Engineer: The target is 4a-hydroxytetrahydrobiopterin dehydratase from Chloroflexota: MSDVLLDHDQVRALLDEAGLTAWKVVENALERTFATEGWPTSLLLTNAIGYICEAAWHHADIHVSYNRVVVHLTTHSAGGITMKDVELARKIEEITMWRPAEGAALSGIQRPFVS

The starting binder is a nanobody, numbered sequentially along its chain: QVQLVESGGGSVQAGGSLRLSCAASGNTVYNYRMGWFRQAPGKEREGVAALSVLLGTTYYADSVKGRFTVSLDNAKNTVYLQMNSLKPEDTALYYCAANELASIKTRDRFAGYDYWGQGTQVTVSA

This is the structural model for those sequences.
Amino acid sequence: MSDVLLDHDQVRALLDEAGLTAWKVVENALERTFATEGWPTSLLLTNAIGYICEAAWHHADIHVSYNRVVVHLTTHSAGGITMKDVELARKIEEITMWRPAEGAALSGIQRPFVS
Amino acid sequence: QVQLVESGGGSVQAGGSLRLSCAASGNTVYNYRMGWFRQAPGKEREGVAALSVLLGTTYYADSVKGRFTVSLDNAKNTVYLQMNSLKPEDTALYYCAANELASIKTRDRFAGYDYWGQGTQVTVSA
Repeated sequence: MSDVLLDHDQVRALLDEAGLTAWKVVENALERTFATEGWPTSLLLTNAIGYICEAAWHHADIHVSYNRVVVHLTTHSAGGITMKDVELARKIEEITMWRPAEGAALSGIQRPFVS
Repeated sequence: QVQLVESGGGSVQAGGSLRLSCAASGNTVYNYRMGWFRQAPGKEREGVAALSVLLGTTYYADSVKGRFTVSLDNAKNTVYLQMNSLKPEDTALYYCAANELASIKTRDRFAGYDYWGQGTQVTVSA
């Protein structure tokens, strides 16, 4: 497995291809800031992200605040962003932002939740 | 580093279907953007469809949207192009191409392909 360091233009192109518009490059990491409705939601979200990172065996720095969770992804051994970070960002976004489809049996949450 | 071999081309009447295969060897296609291109006689080669399995994306040229579907059989390391509702305008030599995702530098999903197959002919008669 190659931990090839990606430059910032490559990372931005990959984020665009993956539709990860809420993620951005900050220094040597991918950053995602989630807005939450309050502390219980922030803790729930943090646990979900933690689970995903553990299953992937690639871990984030997570900063938890009352109404906000900030996630940073980087590959320390490479000194920057690699395909591991991009792949994990995609999975985090997919799971955390999933909502039931219009007309599905599940109605989904009917108030602000995570964004 | 990856070798690509297309197959499944042939002749079909307008309205018919064909499925093209792109068998890859030398590396797994999971970490590649895989693309299908076509070139009609006297015309420039054009992008038809692209697939990035790792990133969960597919893309289609406007001329084929709703008619063509790209997919992957990971176990066979093979990408498919299912072509339905074929038109005489679809007649072309079809190529499979690949680019490593870690080498992408542009938002153009049909640019930067380093590895190419030899092509397979598709002919659609009126």

Analyst: All structures and effects here come from computation rather than experiment.

Engineer: The binder's Ser52 hydrogen-bonds to target Glu17, and its Arg109 rests against the same glutamate. Estimate whether Ser52→Glu with Arg109→His improves, impairs, or maintains binding.

Analyst: It is predicted to impair binding severely. The variant finds no reliable placement on the target. A carboxylate at 52 would plausibly repel Glu17, though this pair alone cannot show which replacement is responsible.

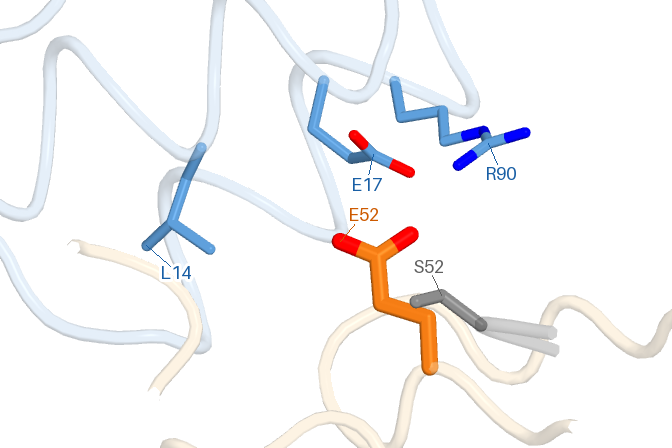
Ser52→Glu is shown with the old side chain in gray, the new one in orange, and target Leu14, Glu17 and Arg90 in blue. In every panel, a dashed line is a polar contact in that particular model; the text counts only contacts that most of the models share.

Engineer: Tell me whether Ser52→Lys, which puts a positive charge in place of that hydrogen-bonding serine, affects binding.

Analyst: It seems to: predicted binding weakens sharply, again without a dependable bound arrangement. Lysine complements the charge of target Glu17, so I suspect that a long side chain simply doesn't fit here.

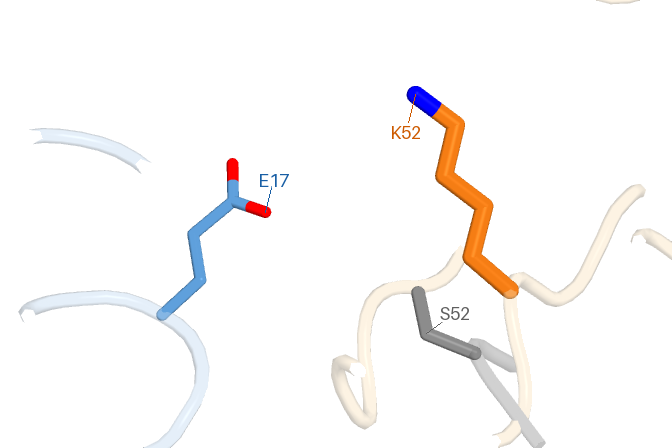
Ser52→Lys is shown with target Glu17.

Engineer: I'm curious whether Ser52→Glu alone, giving up the same hydroxyl, leaves the target bound more firmly than the parent does.

Analyst: No, far less firmly in the prediction, and the contacts are too uncertain to describe. This replacement is damaging even with binder Arg109 intact. Since both charges fail, serine's small size and its hydrogen bond are probably what matter.

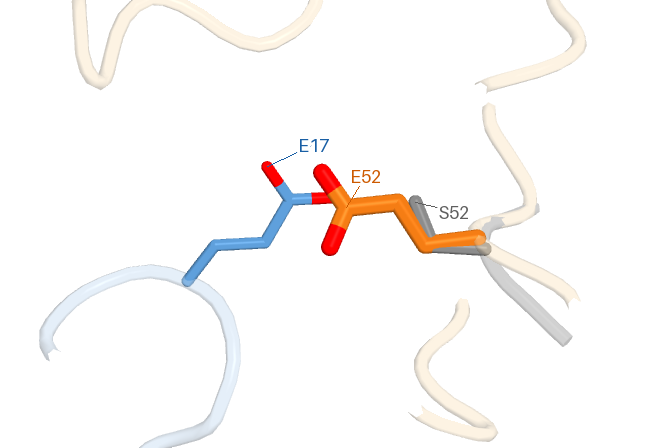
Ser52→Glu is laid onto the parent's pose, with target Glu17.

Engineer: In CDR3, binder Lys105 lies against target Gln10, and binder Arg109 against target Glu17. Does Lys105→Arg with Arg109→Leu strengthen or weaken the complex?

Analyst: It strengthens the modelled complex, and this variant becomes the parent. Arg105 keeps the Gln10 contact and adds a salt bridge to target Asp7, while Leu109 still touches Glu17. Elsewhere, binder Tyr30 and Thr57 settle against target Glu87 and Glu17, respectively. Arginine's broad charged tip may reach Asp7 more easily, but neither replacement can be credited separately.

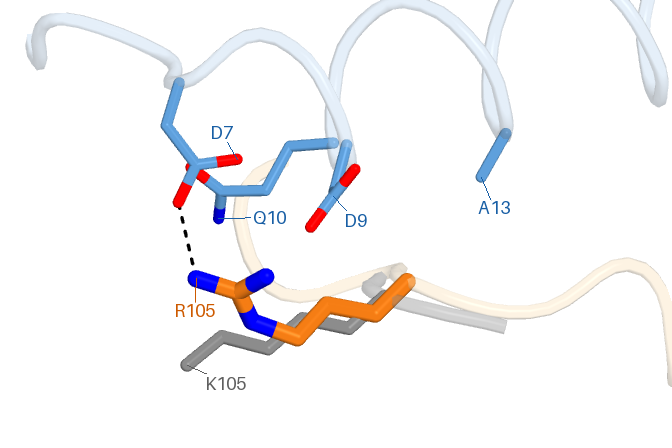
Lys105→Arg is shown with target Asp7, Asp9, Gln10 and Ala13.

Engineer: Binder Leu55 touches target Glu17 and Ala18, while binder Thr57 sits against Glu17 and hydrogen-bonds to it. Is Leu55→Val with Thr57→Lys likely to make the binder stickier?

Analyst: No, it is expected to be much less sticky, with no convincing way to dock. Valine may fall short of the surface that leucine covers, and lysine may be too long to replace threonine's hydrogen bond. Either or both could account for the loss.

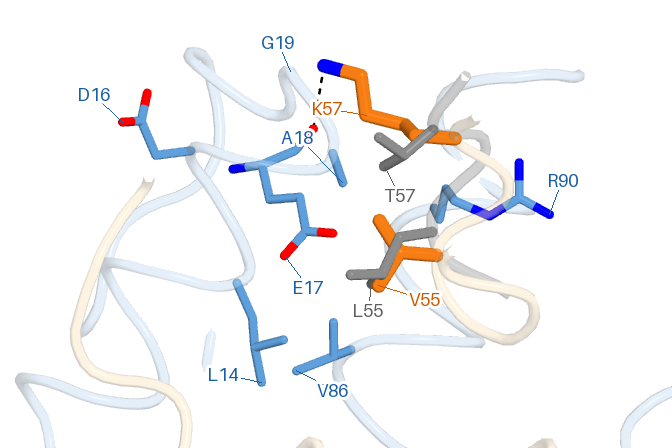
Leu55→Val and Thr57→Lys are shown with target residues including Leu14, Glu17, Ala18 and Arg90.

Engineer: Binder Leu54 contacts target Met83 and Glu87, with a backbone hydrogen bond to target Arg90. Estimate whether Leu54→Met improves, impairs, or maintains binding.

Analyst: It likely improves binding, according to the prediction, so Met54 is carried forward. It has the same partners and the same backbone bond, so the contacts don't explain the gain. Perhaps the flexible, unbranched methionine fits the helix surface more comfortably.

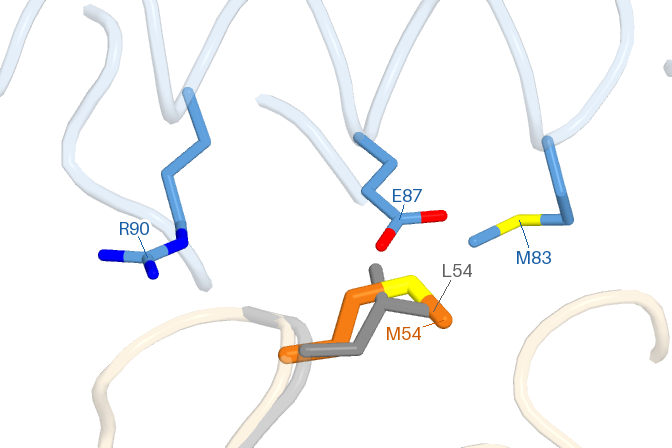
Leu54→Met is shown with target Met83, Glu87 and Arg90.

Engineer: Binder Ala102 makes a backbone hydrogen bond to target Gln10. Tell me whether Ala102→Ser affects how the binder holds the target.

Analyst: It doesn't appear to: computed binding is about the same, and the parent keeps alanine. Serine preserves the bond and adds contact with target Met83, to no evident benefit. A backbone bond needs no particular side chain, which may be why this small change is tolerated.

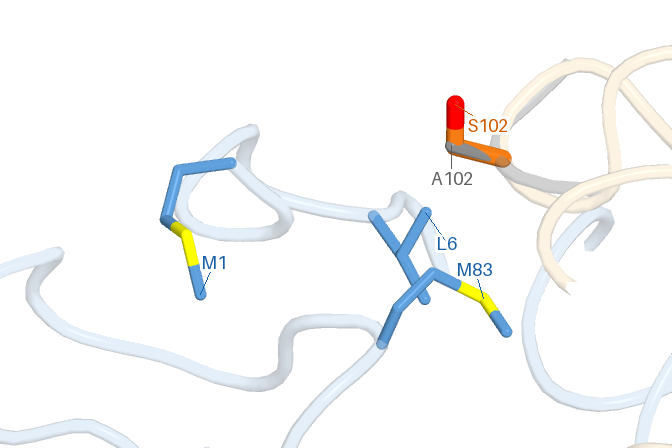
Ala102→Ser is shown with target Met1, Leu6 and Met83.

Engineer: In CDR1, binder Tyr30 leans on target Glu87 and hydrogen-bonds to it. I'd appreciate your insight on whether Tyr30→Arg leaves the target bound more firmly.

Analyst: No, it is predicted to be held less firmly. Arginine forms a salt bridge with Glu87, but the ring's close packing is gone. An exposed charge pair competes with water, and may be worth less than tyrosine's combination of surface contact and hydrogen bonding.

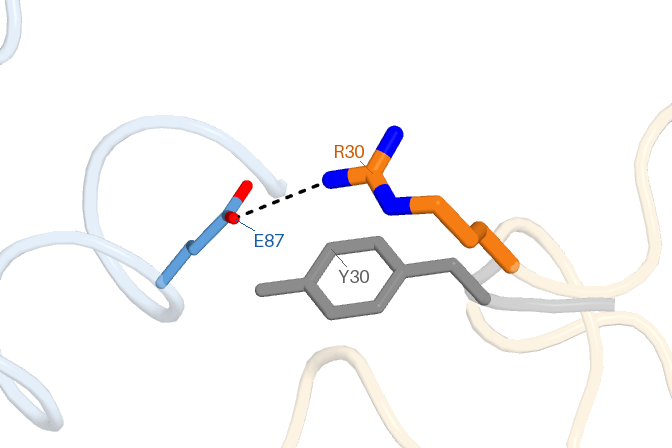
Tyr30→Arg is shown with target Glu87.

Engineer: Binder Ile104 makes a hydrophobic contact with target Leu14. Does Ile104→Pro strengthen or weaken the complex?

Analyst: It greatly weakens the modelled complex. Proline loses Leu14 and only grazes target Gln10. Binder Thr57 also gives up its hydrogen bond and packing with target Glu17, meeting target Ala18 instead. Proline restricts the backbone, so it may reshape CDR3 and shift the neighbouring loop's position on the target as well.

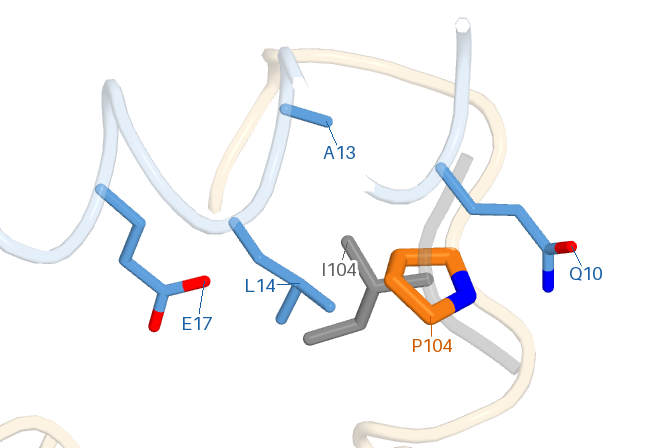
Ile104→Pro is shown with target Gln10, Ala13, Leu14 and Glu17.

Engineer: In the current parent, Leu55 nestles against target Leu14, Glu17 and Ala18. Is Leu55→Arg likely to make the binder stickier?

Analyst: No, the prediction is far less sticky, and no trustworthy complex emerges. Although Glu17 is acidic, its methylene groups form a largely nonpolar patch with Leu14 and Ala18. That patch probably suits leucine much better than a bulky charged group.

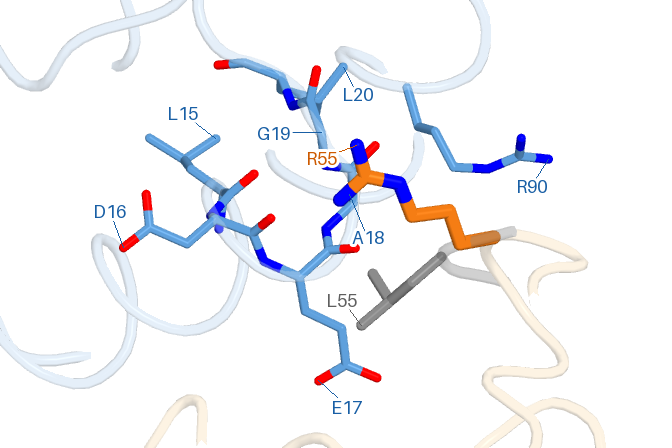
Leu55→Arg is laid onto the parent's pose, with target residues including Glu17, Ala18 and Arg90.

Engineer: Binder Arg33 forms a salt bridge with target Glu17. Estimate whether Arg33→Gly improves, impairs, or maintains binding.

Analyst: It is expected to impair binding heavily, leaving the binder's position unresolved. Glycine has no side chain to pair with Glu17, and a glutamate surrounded by binder residues probably needs that countercharge. Glycine could also loosen the local backbone.

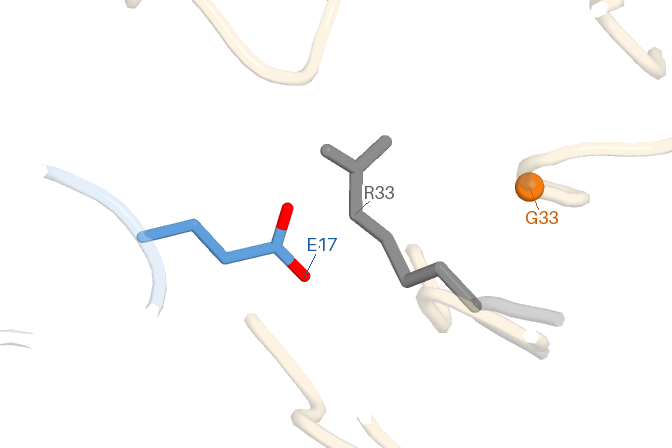
Arg33→Gly is shown with target Glu17.

Engineer: Binder Ala102 has its backbone bond to target Gln10, while binder Arg105 touches Gln10 and pairs with target Asp7. Tell me whether Ala102→Ile with Arg105→Lys affects binding.

Analyst: It seems to: computed binding weakens. Isoleucine keeps the backbone bond and reaches target Met1, Val4, Leu6 and Met83, but lysine only brushes Asp7 and Gln10. Losing the salt bridge may outweigh the added hydrophobic contact, or the larger residue at 102 may itself be a burden.

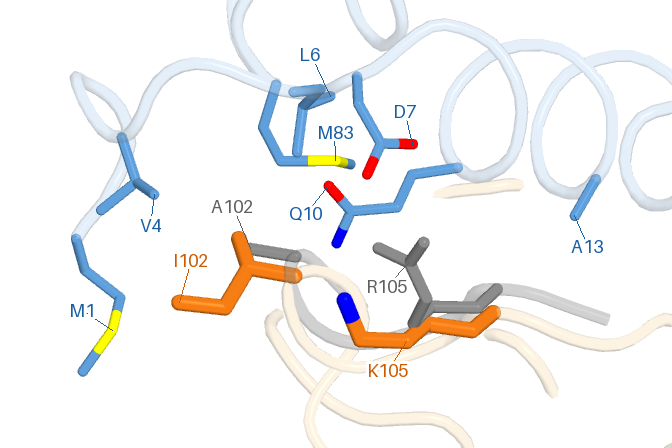
Ala102→Ile and Arg105→Lys are shown with target residues including Met1, Val4, Leu6, Asp7, Gln10 and Met83.

Engineer: Binder Thr57 touches target Glu17 and hydrogen-bonds to it. I'm curious whether Thr57→Ser holds the target more firmly than the parent does.

Analyst: Yes, more firmly in the prediction, making this the new parent. Serine retains both interactions, so the contacts offer no clear explanation. Dropping the methyl group may let the hydroxyl approach Glu17 at a better angle.

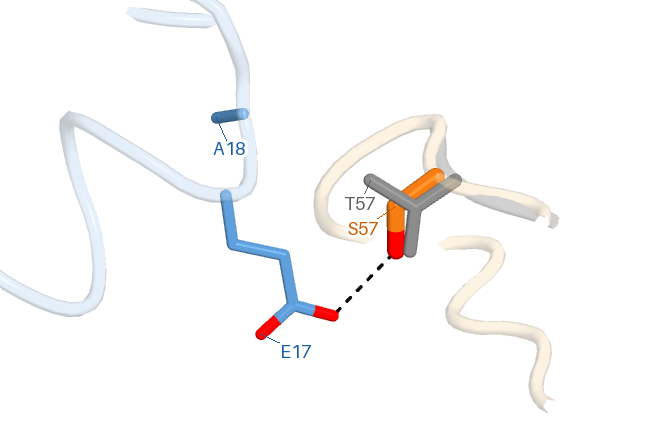
Thr57→Ser is shown with target Glu17 and Ala18.

Engineer: Binder Leu101 rests on target Met83. Does Leu101→Asn strengthen or weaken the complex?

Analyst: It weakens the predicted complex drastically, and no credible binding mode remains. Asparagine is roughly leucine's shape but polar. Its amide would probably have to shed water beside methionine without gaining a good hydrogen-bond partner.

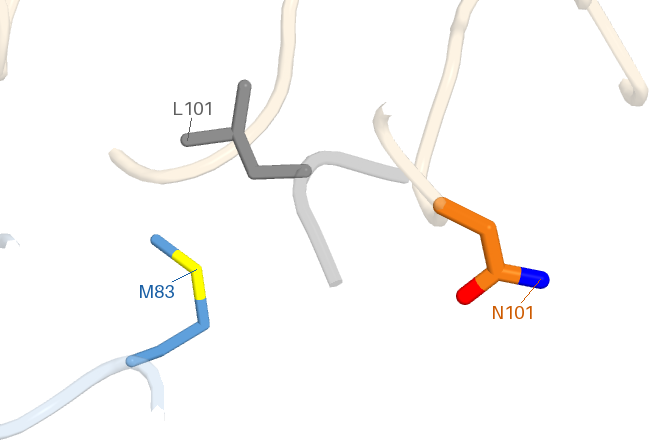
Leu101→Asn is laid onto the parent's pose, with target Met83.

Engineer: Binder Ala102 has its backbone bond to target Gln10, and binder Ile104 meets target Leu14. Is Ala102→Tyr with Ile104→Val likely to make the binder stickier?

Analyst: No, it is expected to be less sticky. Tyrosine keeps the backbone bond and adds target Met1 and Met83, and valine still reaches Leu14, but binder Leu55 loses its own contact with Leu14. The large ring might nudge the binder aside, or the shorter valine might fill the space less well; this variant cannot separate the two.

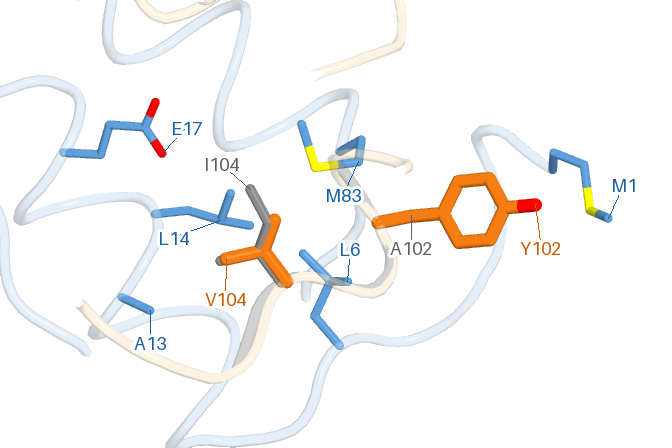
Ala102→Tyr and Ile104→Val are shown with target residues including Met1, Leu14 and Met83.

Engineer: Binder Val53 makes only glancing contact with target Arg90. Estimate whether Val53→Leu improves, impairs, or maintains binding.

Analyst: It is predicted to maintain binding at about the same level, and the parent keeps valine. Leucine makes no consistent contact with the target, which suggests that this side chain contributes little to the interface.

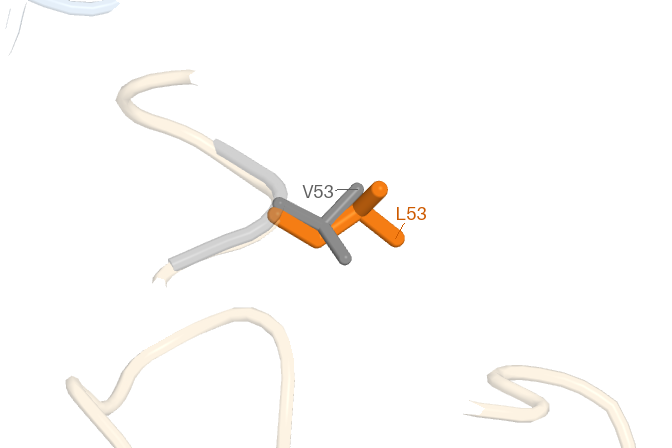
Val53→Leu is shown with no target residue close enough to be drawn.

Engineer: Which design comes out best overall?

Analyst: The one carrying Leu54→Met, Thr57→Ser, Lys105→Arg and Arg109→Leu. It is predicted to bind far better than the starting nanobody, with a confidently modelled interface.

Its sequence is: QVQLVESGGGSVQAGGSLRLSCAASGNTVYNYRMGWFRQAPGKEREGVAALSVMLGSTYYADSVKGRFTVSLDNAKNTVYLQMNSLKPEDTALYYCAANELASIRTRDLFAGYDYWGQGTQVTVSA

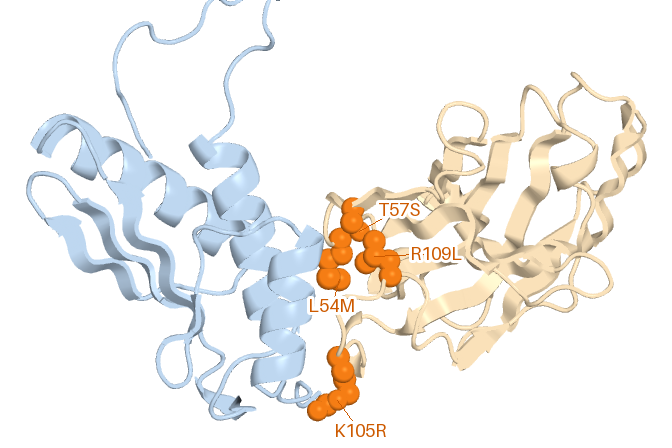
The whole final complex is shown with the target in pale blue, the binder in pale orange, and the side chains that differ from the start as orange spheres.

Engineer: What does this target want from a binder?

Analyst: The predictions favor a close fit around target Glu17, with a salt bridge from binder Arg33, small hydroxyl side chains at 52 and 57, and Leu109 alongside. They also favor nonpolar cover for target Leu14, Ala18 and Met83, supplied by binder Leu55, Leu101 and Ile104. Against target Glu87, they prefer tyrosine to arginine at binder position 30, and methionine to leucine at 54. Binder Arg105 and Arg107 pair with target Asp7 and Asp16, although the support for Arg105 comes only from paired replacements and Arg107 is never varied.

They argue against long charged residues at binder positions 52 and 55, glycine at 33, a polar amide at 101 and proline at 104. Position 102 accepts alanine or serine, while bulkier residues there appear only in pairs that fare worse. An acidic residue on the target is not reason enough to add a positive charge, because the side chain also has to fit.